Client: My target is alpha-galactosidase A from Trichoderma harzianum: MRIDHLEFKQLRQLRQNIHVVTHPLFDQPLVVKFAEFPWQMPYFEAETTAYEWLDSHGVGPKFIAHLTEAGRVFGFVTEYIDGARFADTGDLAACQEILSRLHSLGIKHGDINKYNFLIREGKAMLVDFEASQRCNEKEELEAEYERLAASLSDTSQRGIPYMDMGDVQ

My starting design is an 81-residue minibinder: QEEESLFDIWLKNLIVRLLRYLREIDPEMAEELEKMYEQYLEELKKMPPKERAKLRRKFLDKLEEMYERFERKRRRRRRRQ

Predicted complex (target, then binder):
Amino acid sequence: MRIDHLEFKQLRQLRQNIHVVTHPLFDQPLVVKFAEFPWQMPYFEAETTAYEWLDSHGVGPKFIAHLTEAGRVFGFVTEYIDGARFADTGDLAACQEILSRLHSLGIKHGDINKYNFLIREGKAMLVDFEASQRCNEKEELEAEYERLAASLSDTSQRGIPYMDMGDVQ
Amino acid sequence: QEEESLFDIWLKNLIVRLLRYLREIDPEMAEELEKMYEQYLEELKKMPPKERAKLRRKFLDKLEEMYERFERKRRRRRRRQ
Repeated sequence: MRIDHLEFKQLRQLRQNIHVVTHPLFDQPLVVKFAEFPWQMPYFEAETTAYEWLDSHGVGPKFIAHLTEAGRVFGFVTEYIDGARFADTGDLAACQEILSRLHSLGIKHGDINKYNFLIREGKAMLVDFEASQRCNEKEELEAEYERLAASLSDTSQRGIPYMDMGDVQ
Repeated sequence: QEEESLFDIWLKNLIVRLLRYLREIDPEMAEELEKMYEQYLEELKKMPPKERAKLRRKFLDKLEEMYERFERKRRRRRRRQ
């Protein structure tokens, strides 16, 4: 599905290249993620392909559409997960559950950090599938799973997309 | 006055980020980018919305050419093995 950029209204920015928007055909707000650069469309498609792999499995936000300008894709649209927060060490069990679900689909996330887990009502969702790929290597998936606990306790701020100390504009 | 489209928001945010980066490492290219974008915005305002797609494509082509020039400069400065 493709939706032209003129059909949306921007409400606010959540992170770099990630905005909350509205559309007349949807009852709830949506999220758009912009491509980082216009000349990197082939690399951007890897993330949208990952969302197609996840569809109907409840691992990440539902994929809605490609975002276009005069037929040119420059982003994509997903459902908005209202009321979510980032994971912390207390969320380990929820994060383990969702990461195992991803791995059971034969997918490696590729960039495990606490800012890529959204927590709402005690349940986790994964986001940011830029580095994700099909993976049948049991040892690679186990290694990713075993790094999770350390990743949640990491205070280095690795993986923060442009947020510095609690602010997104 | 006019409502910004998502494309315009995306491009503005991209330009701001590129300028912040370029001002530290290549101030001359940063000034060039700033002038290019200001001229683009002035031309965009003069066009009916239906005609803006061509100007946007033209600007993106120029931006890509600038990026390629920047990458060539960066590789020459940065010798890695």

How does it sit?

Consultant: Every structure and binding outcome here comes from computation, with nothing measured. The binder uses its first and third helices. On the first, L6, F7 and W10 cover a patch around target V32, F34 and F74, while L14 meets target F37. On the third, R56 forms a salt bridge with target E69, and L63, E64 and Y67 lie against target W39. This design is our initial reference, which each round modifies until a better one replaces it.

Client: True or false: L6W, F7L, R57L and R77A together would outperform the reference.

Consultant: False, the variant is predicted to underperform badly. L6 nestled against target F8, V32 and F34, and F7 against target H5 and F74. With no reliable pose afterwards, I cannot tell which substitution is responsible.

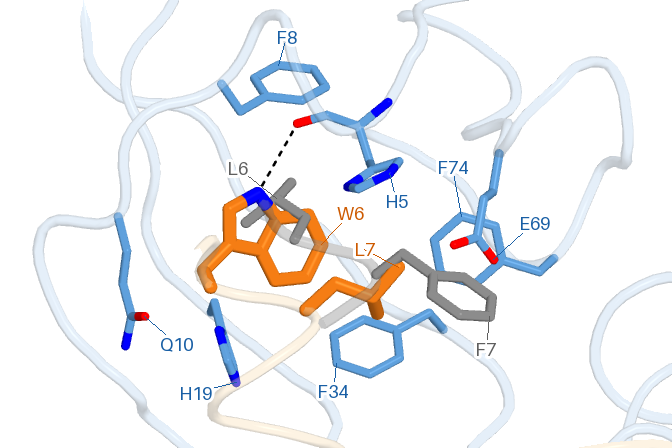
L6W and F7L near target H5, F8, F34 and F74, with old side chains gray, new ones orange and target residues blue. These views use one predicted model apiece and draw its polar contacts as dashes; the text goes by what most predictions agree on, which may be fewer bonds.

Client: If the binder carried W10F, N13D, L14S and R17T, would binding get stronger?

Consultant: No, it is expected to weaken sharply, and no convincing pose emerges. W10 and R17 hydrogen-bonded to the target backbone, and L14 covered target F37. Disturbing these together may be too much.

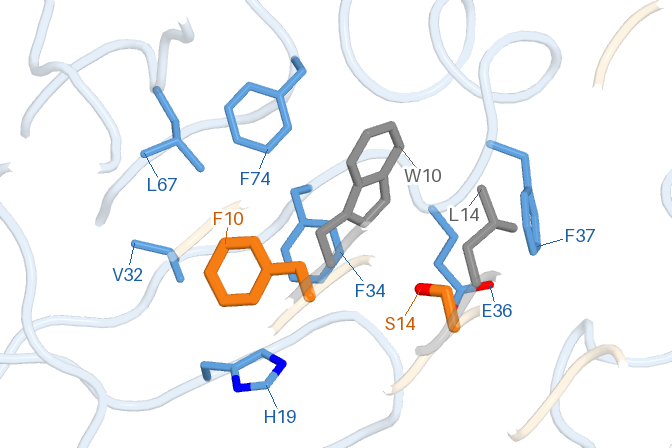
W10F and L14S near target F34, E36, F37 and F74.

Client: Is the L18V variant a weaker or stronger partner?

Consultant: Much weaker, it appears from a prediction with no dependable pose. L18 only grazed target F37, so contacts hardly explain this. Valine is shorter and less suited to helices, which might unsettle the first helix.

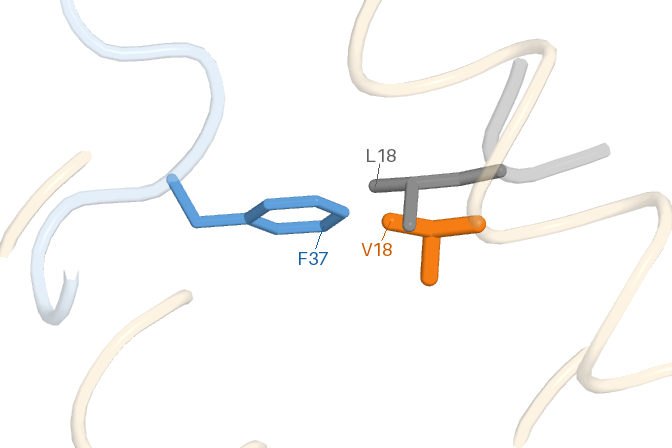
L18V beside target F37.

Client: Summarise the binding consequence of E3D, W10F, E64F and Y67M.

Consultant: Greatly reduced predicted binding, again without a trustworthy pose. Phenylalanine cannot make W10's hydrogen bond to the backbone of target A35, and two residues facing target W39 change too. Either could matter.

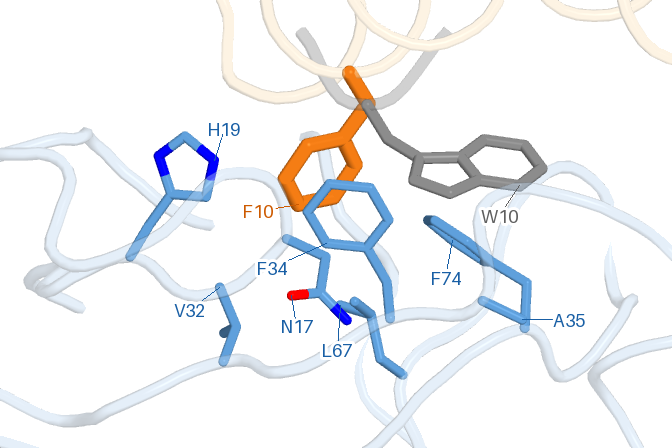
W10F near target V32, F34, A35 and F74.

Client: True or false: A53S would outperform the reference.

Consultant: True, it is predicted to outperform it. Alanine merely brushed target E69 and A70, whereas serine's hydroxyl hydrogen-bonds to that glutamate. This plausibly outweighs the loss of L60's contact with target R72 and L63's with target W39. A53S joins the reference.

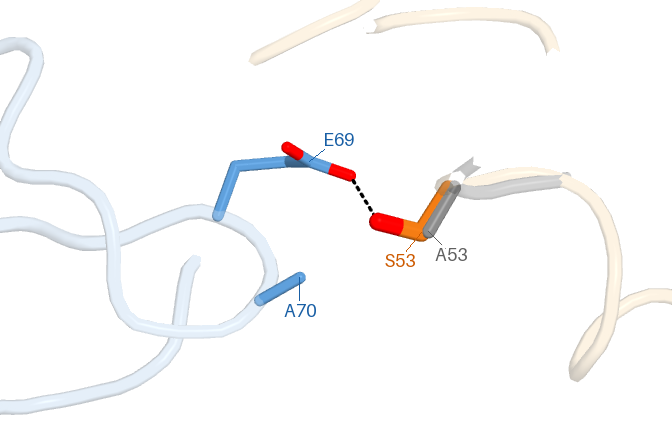
A53S beside target E69 and A70.

Client: With E3I and I9L, would binding get stronger?

Consultant: No, modelled binding stays about the same. Leucine keeps I9's contact with target Q10 and adds target H19, while position 3 loses a faint touch on target K9. The reference stands.

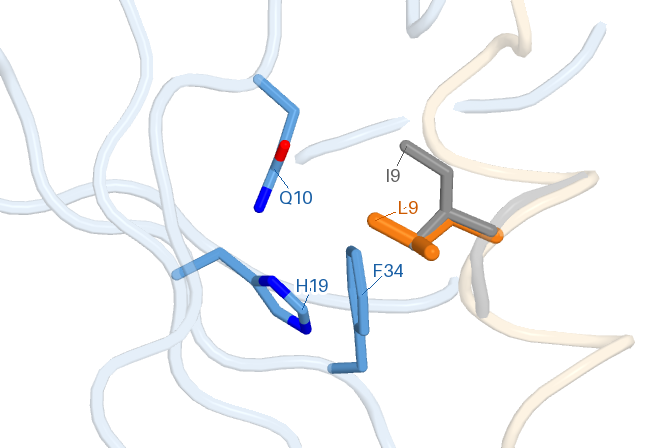
I9L near target Q10, H19 and F34.

Client: Do W10S and L14A make a weaker or stronger partner?

Consultant: Stronger, the prediction suggests. W10 lay across target F34, P38, M41 and F74. The much smaller serine still touches F34 and hydrogen-bonds to target H19 and E36, while A14 meets target E36 and F37. The pose shifts, bringing L11 onto target F37 and taking S5 off target H5. Less bulk may let the helix settle differently. Both substitutions are kept, with no way to divide the credit.

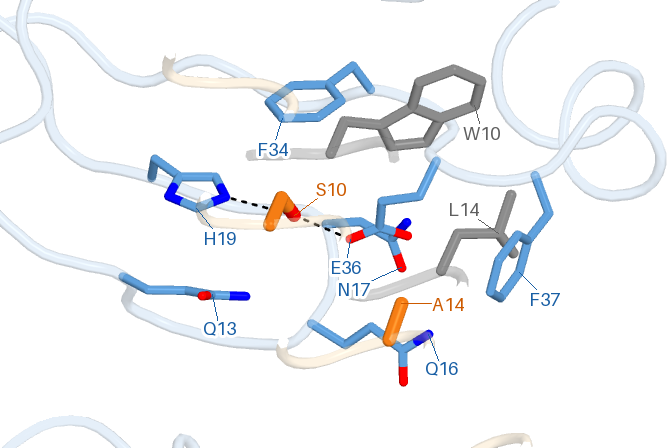
W10S and L14A near target H19, F34, E36 and F37.

Client: Summarise the effect of L11R with R17N.

Consultant: Sharply reduced binding, as computed. R11 gains a salt bridge to target E69 but gives up leucine's contact with target F37, and the shorter N17 loses arginine's hydrogen bond to target Q16. The binder moves, pulling L6 off target V21 and V32. A new salt bridge evidently guarantees nothing.

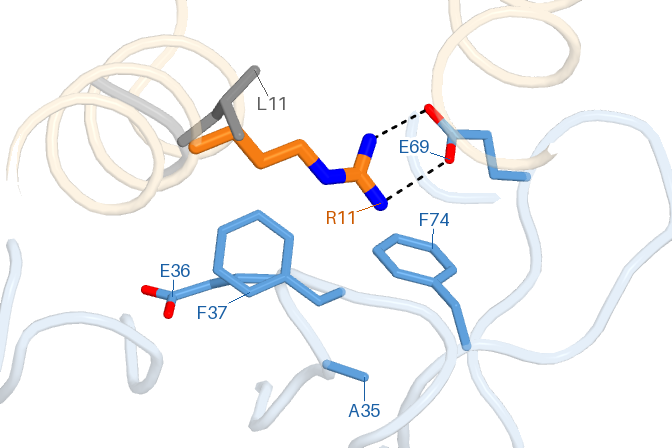
L11R near target E36, F37, E69 and F74.

Client: True or false: I9D would beat the reference.

Consultant: False, it is expected to underperform. Isoleucine rested on target Q10, while aspartate finds no steady partner, and N13's hydrogen bond to target Q13 disappears. Since leucine was tolerated, a nonpolar side chain probably suits this pose better than a short acid.

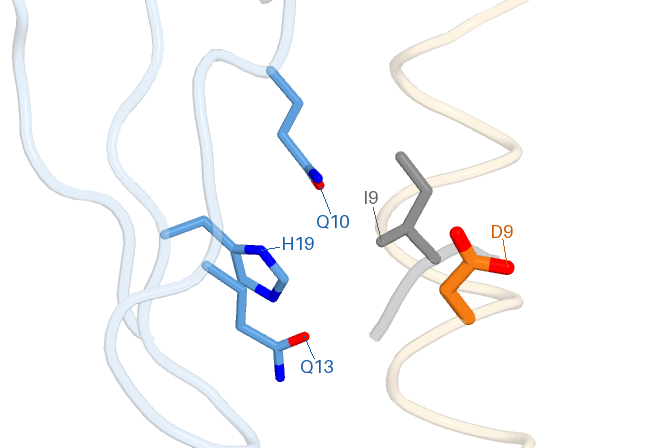
I9D near target Q10, Q13 and H19.

Client: If the binder carried L11F, E34A, L63A and E64D, would binding strengthen?

Consultant: Yes, it is predicted to strengthen. Positions 11 and 63 both leave target F37, D64 keeps the contact with target P38, and position 34 stays clear of the interface. The pose shifts again: F7 gains target H5 and Q10, while L6 trades target V21, V32 and F34 for target R12. These contacts offer no clear explanation, but all four substitutions carry forward.

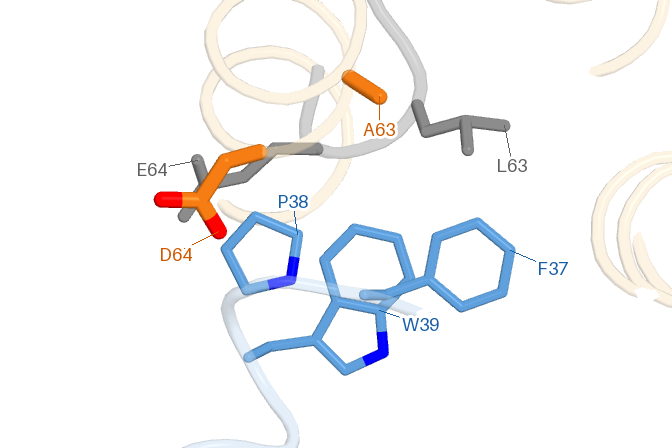
L63A and E64D near target F37, P38 and W39.

Client: Is the variant with L60W and Y67F weaker or stronger?

Consultant: Weaker, going by the model. Tryptophan extends leucine's contact with target F37 and P38 to target A35, E36 and M41, and F67 stays on target W39. However, F7 loses target V32 and L67, and R57 nears the like-charged target R72. Extra bulk may disturb the fit elsewhere.

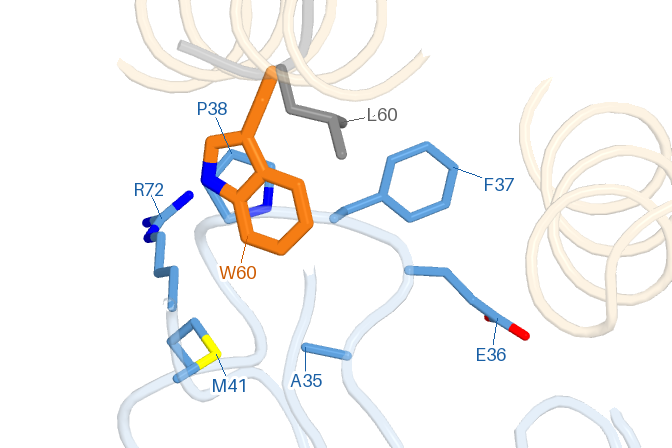
L60W near target A35, E36, F37, P38 and M41.

Client: Summarise what I9Y and Y67R do to binding.

Consultant: Reduced binding is predicted. Position 9 now has no steady contact with either side chain, and R67 meets target W39 as tyrosine did. The cost may be indirect: R56 loses a hydrogen bond to target H5, and R57 leaves target F74 and approaches target R72.

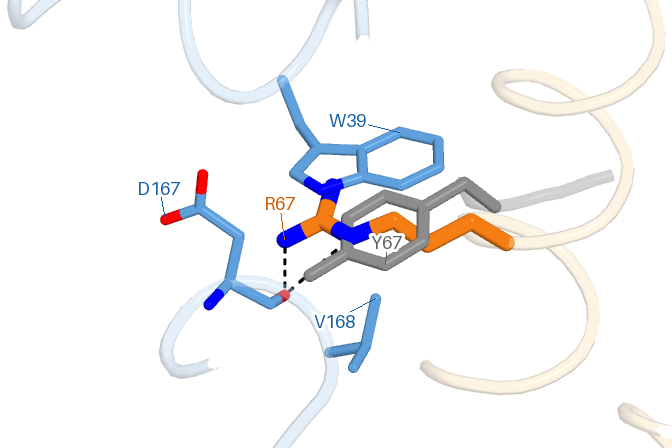
Y67R near target W39, D167 and V168.

Client: True or false: L6W with R57L would outperform the reference.

Consultant: True, the pair is expected to outperform it. The pose shifts, and W6 keeps target Q10 and H19 while exchanging target R12 and Q13 for F34, a suitable aromatic partner. L57 gives up the salt bridge to target E69 but still lies against it and target R72, plausibly avoiding repulsion between arginines. Both are kept. They also appeared in the first round, so accompanying substitutions or the surrounding design evidently matter.

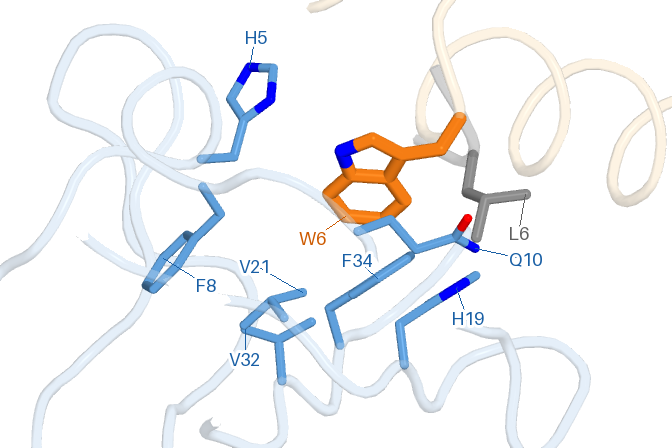
L6W near target Q10, H19 and F34.

Client: Would Y21N, R56M, F70L and R75N strengthen binding?

Consultant: No, predicted binding weakens greatly. Of the four, only R56 had steady target contact, and neutral methionine cannot keep its salt bridge to target E69. D61 also loses its bridge to target R72. The other substitutions could affect the binder's fold.

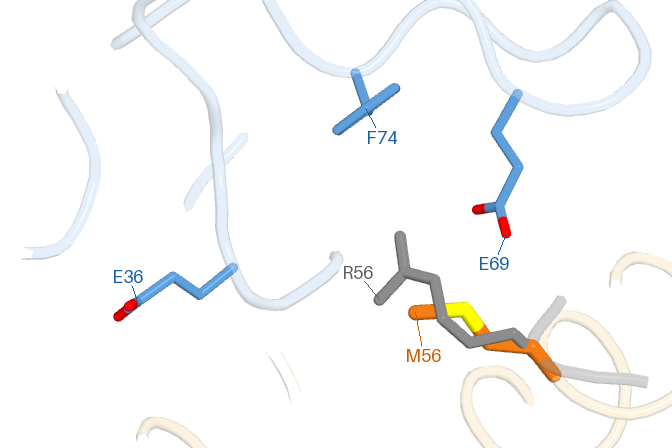
R56M near target E36, E69 and F74.

Client: Do L22F and R56G give a weaker or stronger partner?

Consultant: Far weaker, it appears from the model. Position 22 stays off the interface, while glycine removes the bridge to target E69 and may loosen the helix. S53 leaves that glutamate too, and F7 slips off target F34.

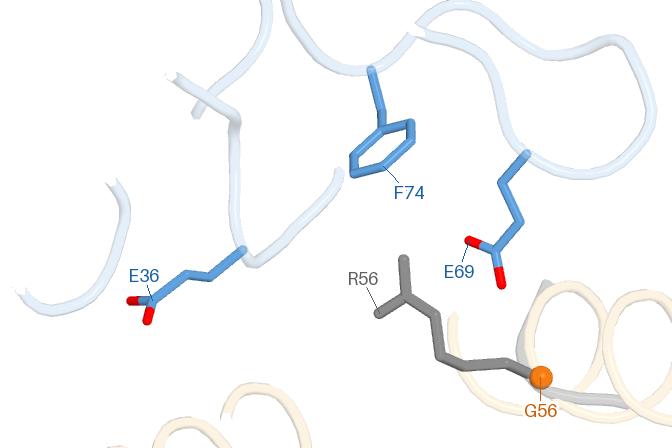
R56G near target E36, E69 and F74.

Client: Summarise the consequence of R56L with D61R.

Consultant: Heavily reduced binding, by prediction. L56 still touches target E69 but has no charge to pair with it, and R61 loses aspartate's bridge to target R72. Every replacement of R56 fares badly, suggesting its charge matters, though none is tested alone.

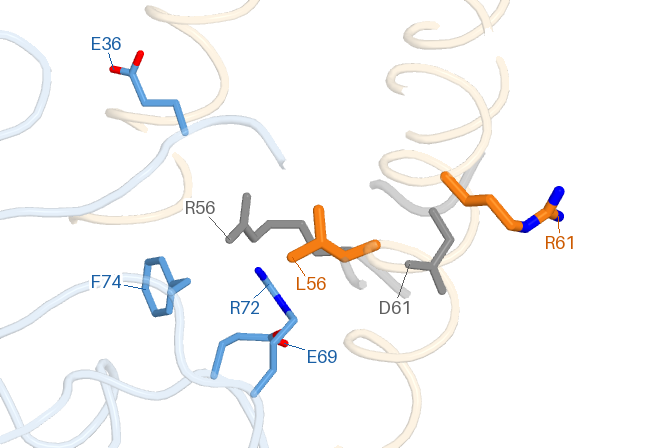
R56L and D61R near target E69 and R72.

Client: True or false: R17A with L60Y would beat the reference.

Consultant: False, it is predicted to underperform. Alanine loses R17's contact with target Q16 and salt bridge to target E36. Tyrosine reaches beyond target P38 to hydrogen-bond with the backbone of E36, but D61's bridge to target R72 goes. The added contact seemingly cannot repay two lost bridges.

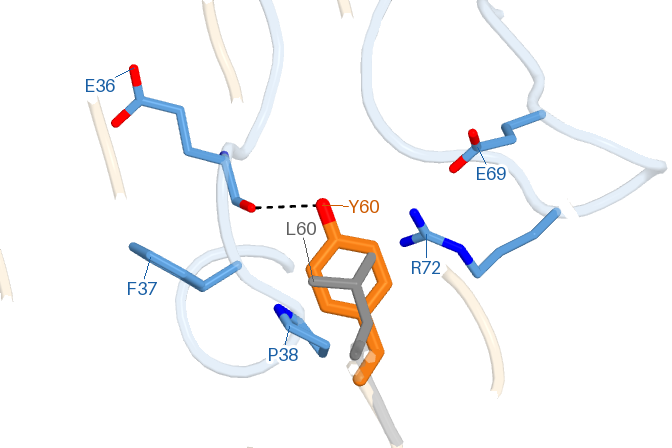
L60Y near target E36, F37, P38 and R72.

Client: If the binder carried F7T and S10T, would binding get stronger?

Consultant: No, it is expected to weaken instead. T7 hydrogen-bonds to target H5 but abandons target F34 and F74. T10 sits more firmly on target F34 than serine did and makes a backbone hydrogen bond to target Q16. Lost aromatic packing is the likelier cause, though the substitutions come together.

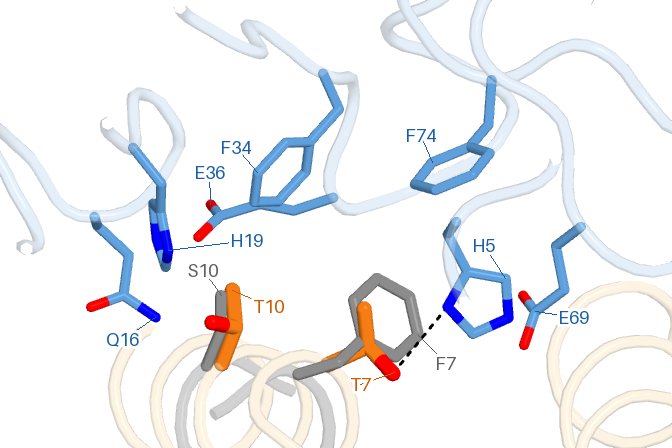
F7T and S10T near target H5, Q16, F34 and F74.

Client: Which design is best overall?

Consultant: The reference carrying L6W, W10S, L11F, L14A, E34A, A53S, R57L, L63A and E64D. Its modelled interface is confident, and its predicted binding is far better than the start's.

Its sequence is: QEEESWFDISFKNAIVRLLRYLREIDPEMAEELAKMYEQYLEELKKMPPKERSKLRLKFLDKADEMYERFERKRRRRRRRQ

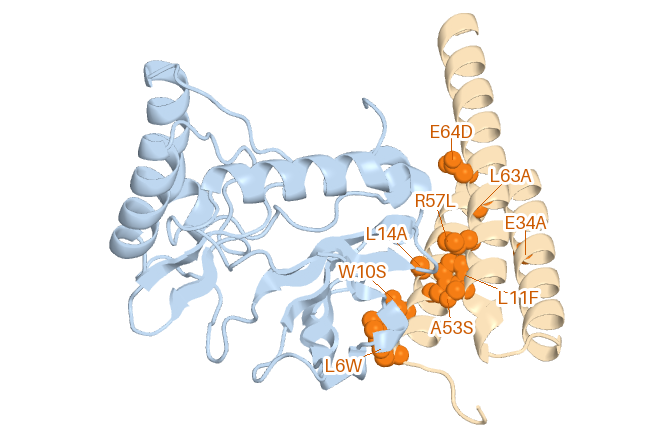
The whole final complex, with the target pale blue, the binder pale orange and side chains differing from the start as orange spheres.

Client: What does this target want from a binder?

Consultant: The predictions favor aromatics at binder positions 6 and 7, against target H19, F34 and F74, with small residues at 10 and 14. Nonpolar I15, L18, L60 and Y67 cover the target's F37, P38 and W39 stretch. Complementary charges complete the interface: R17 for target E36, R56 for target E69 and D61 for target R72. Serine at 53 and leucine at 57 also fit beside target E69.

The predictions argue against valine at 18 and aspartate at 9, each tested alone in earlier poses. Less certainly, because other substitutions came along, they disfavor removing R56 or R17, shrinking F7, large aromatics at 60 and positive charge facing target R72.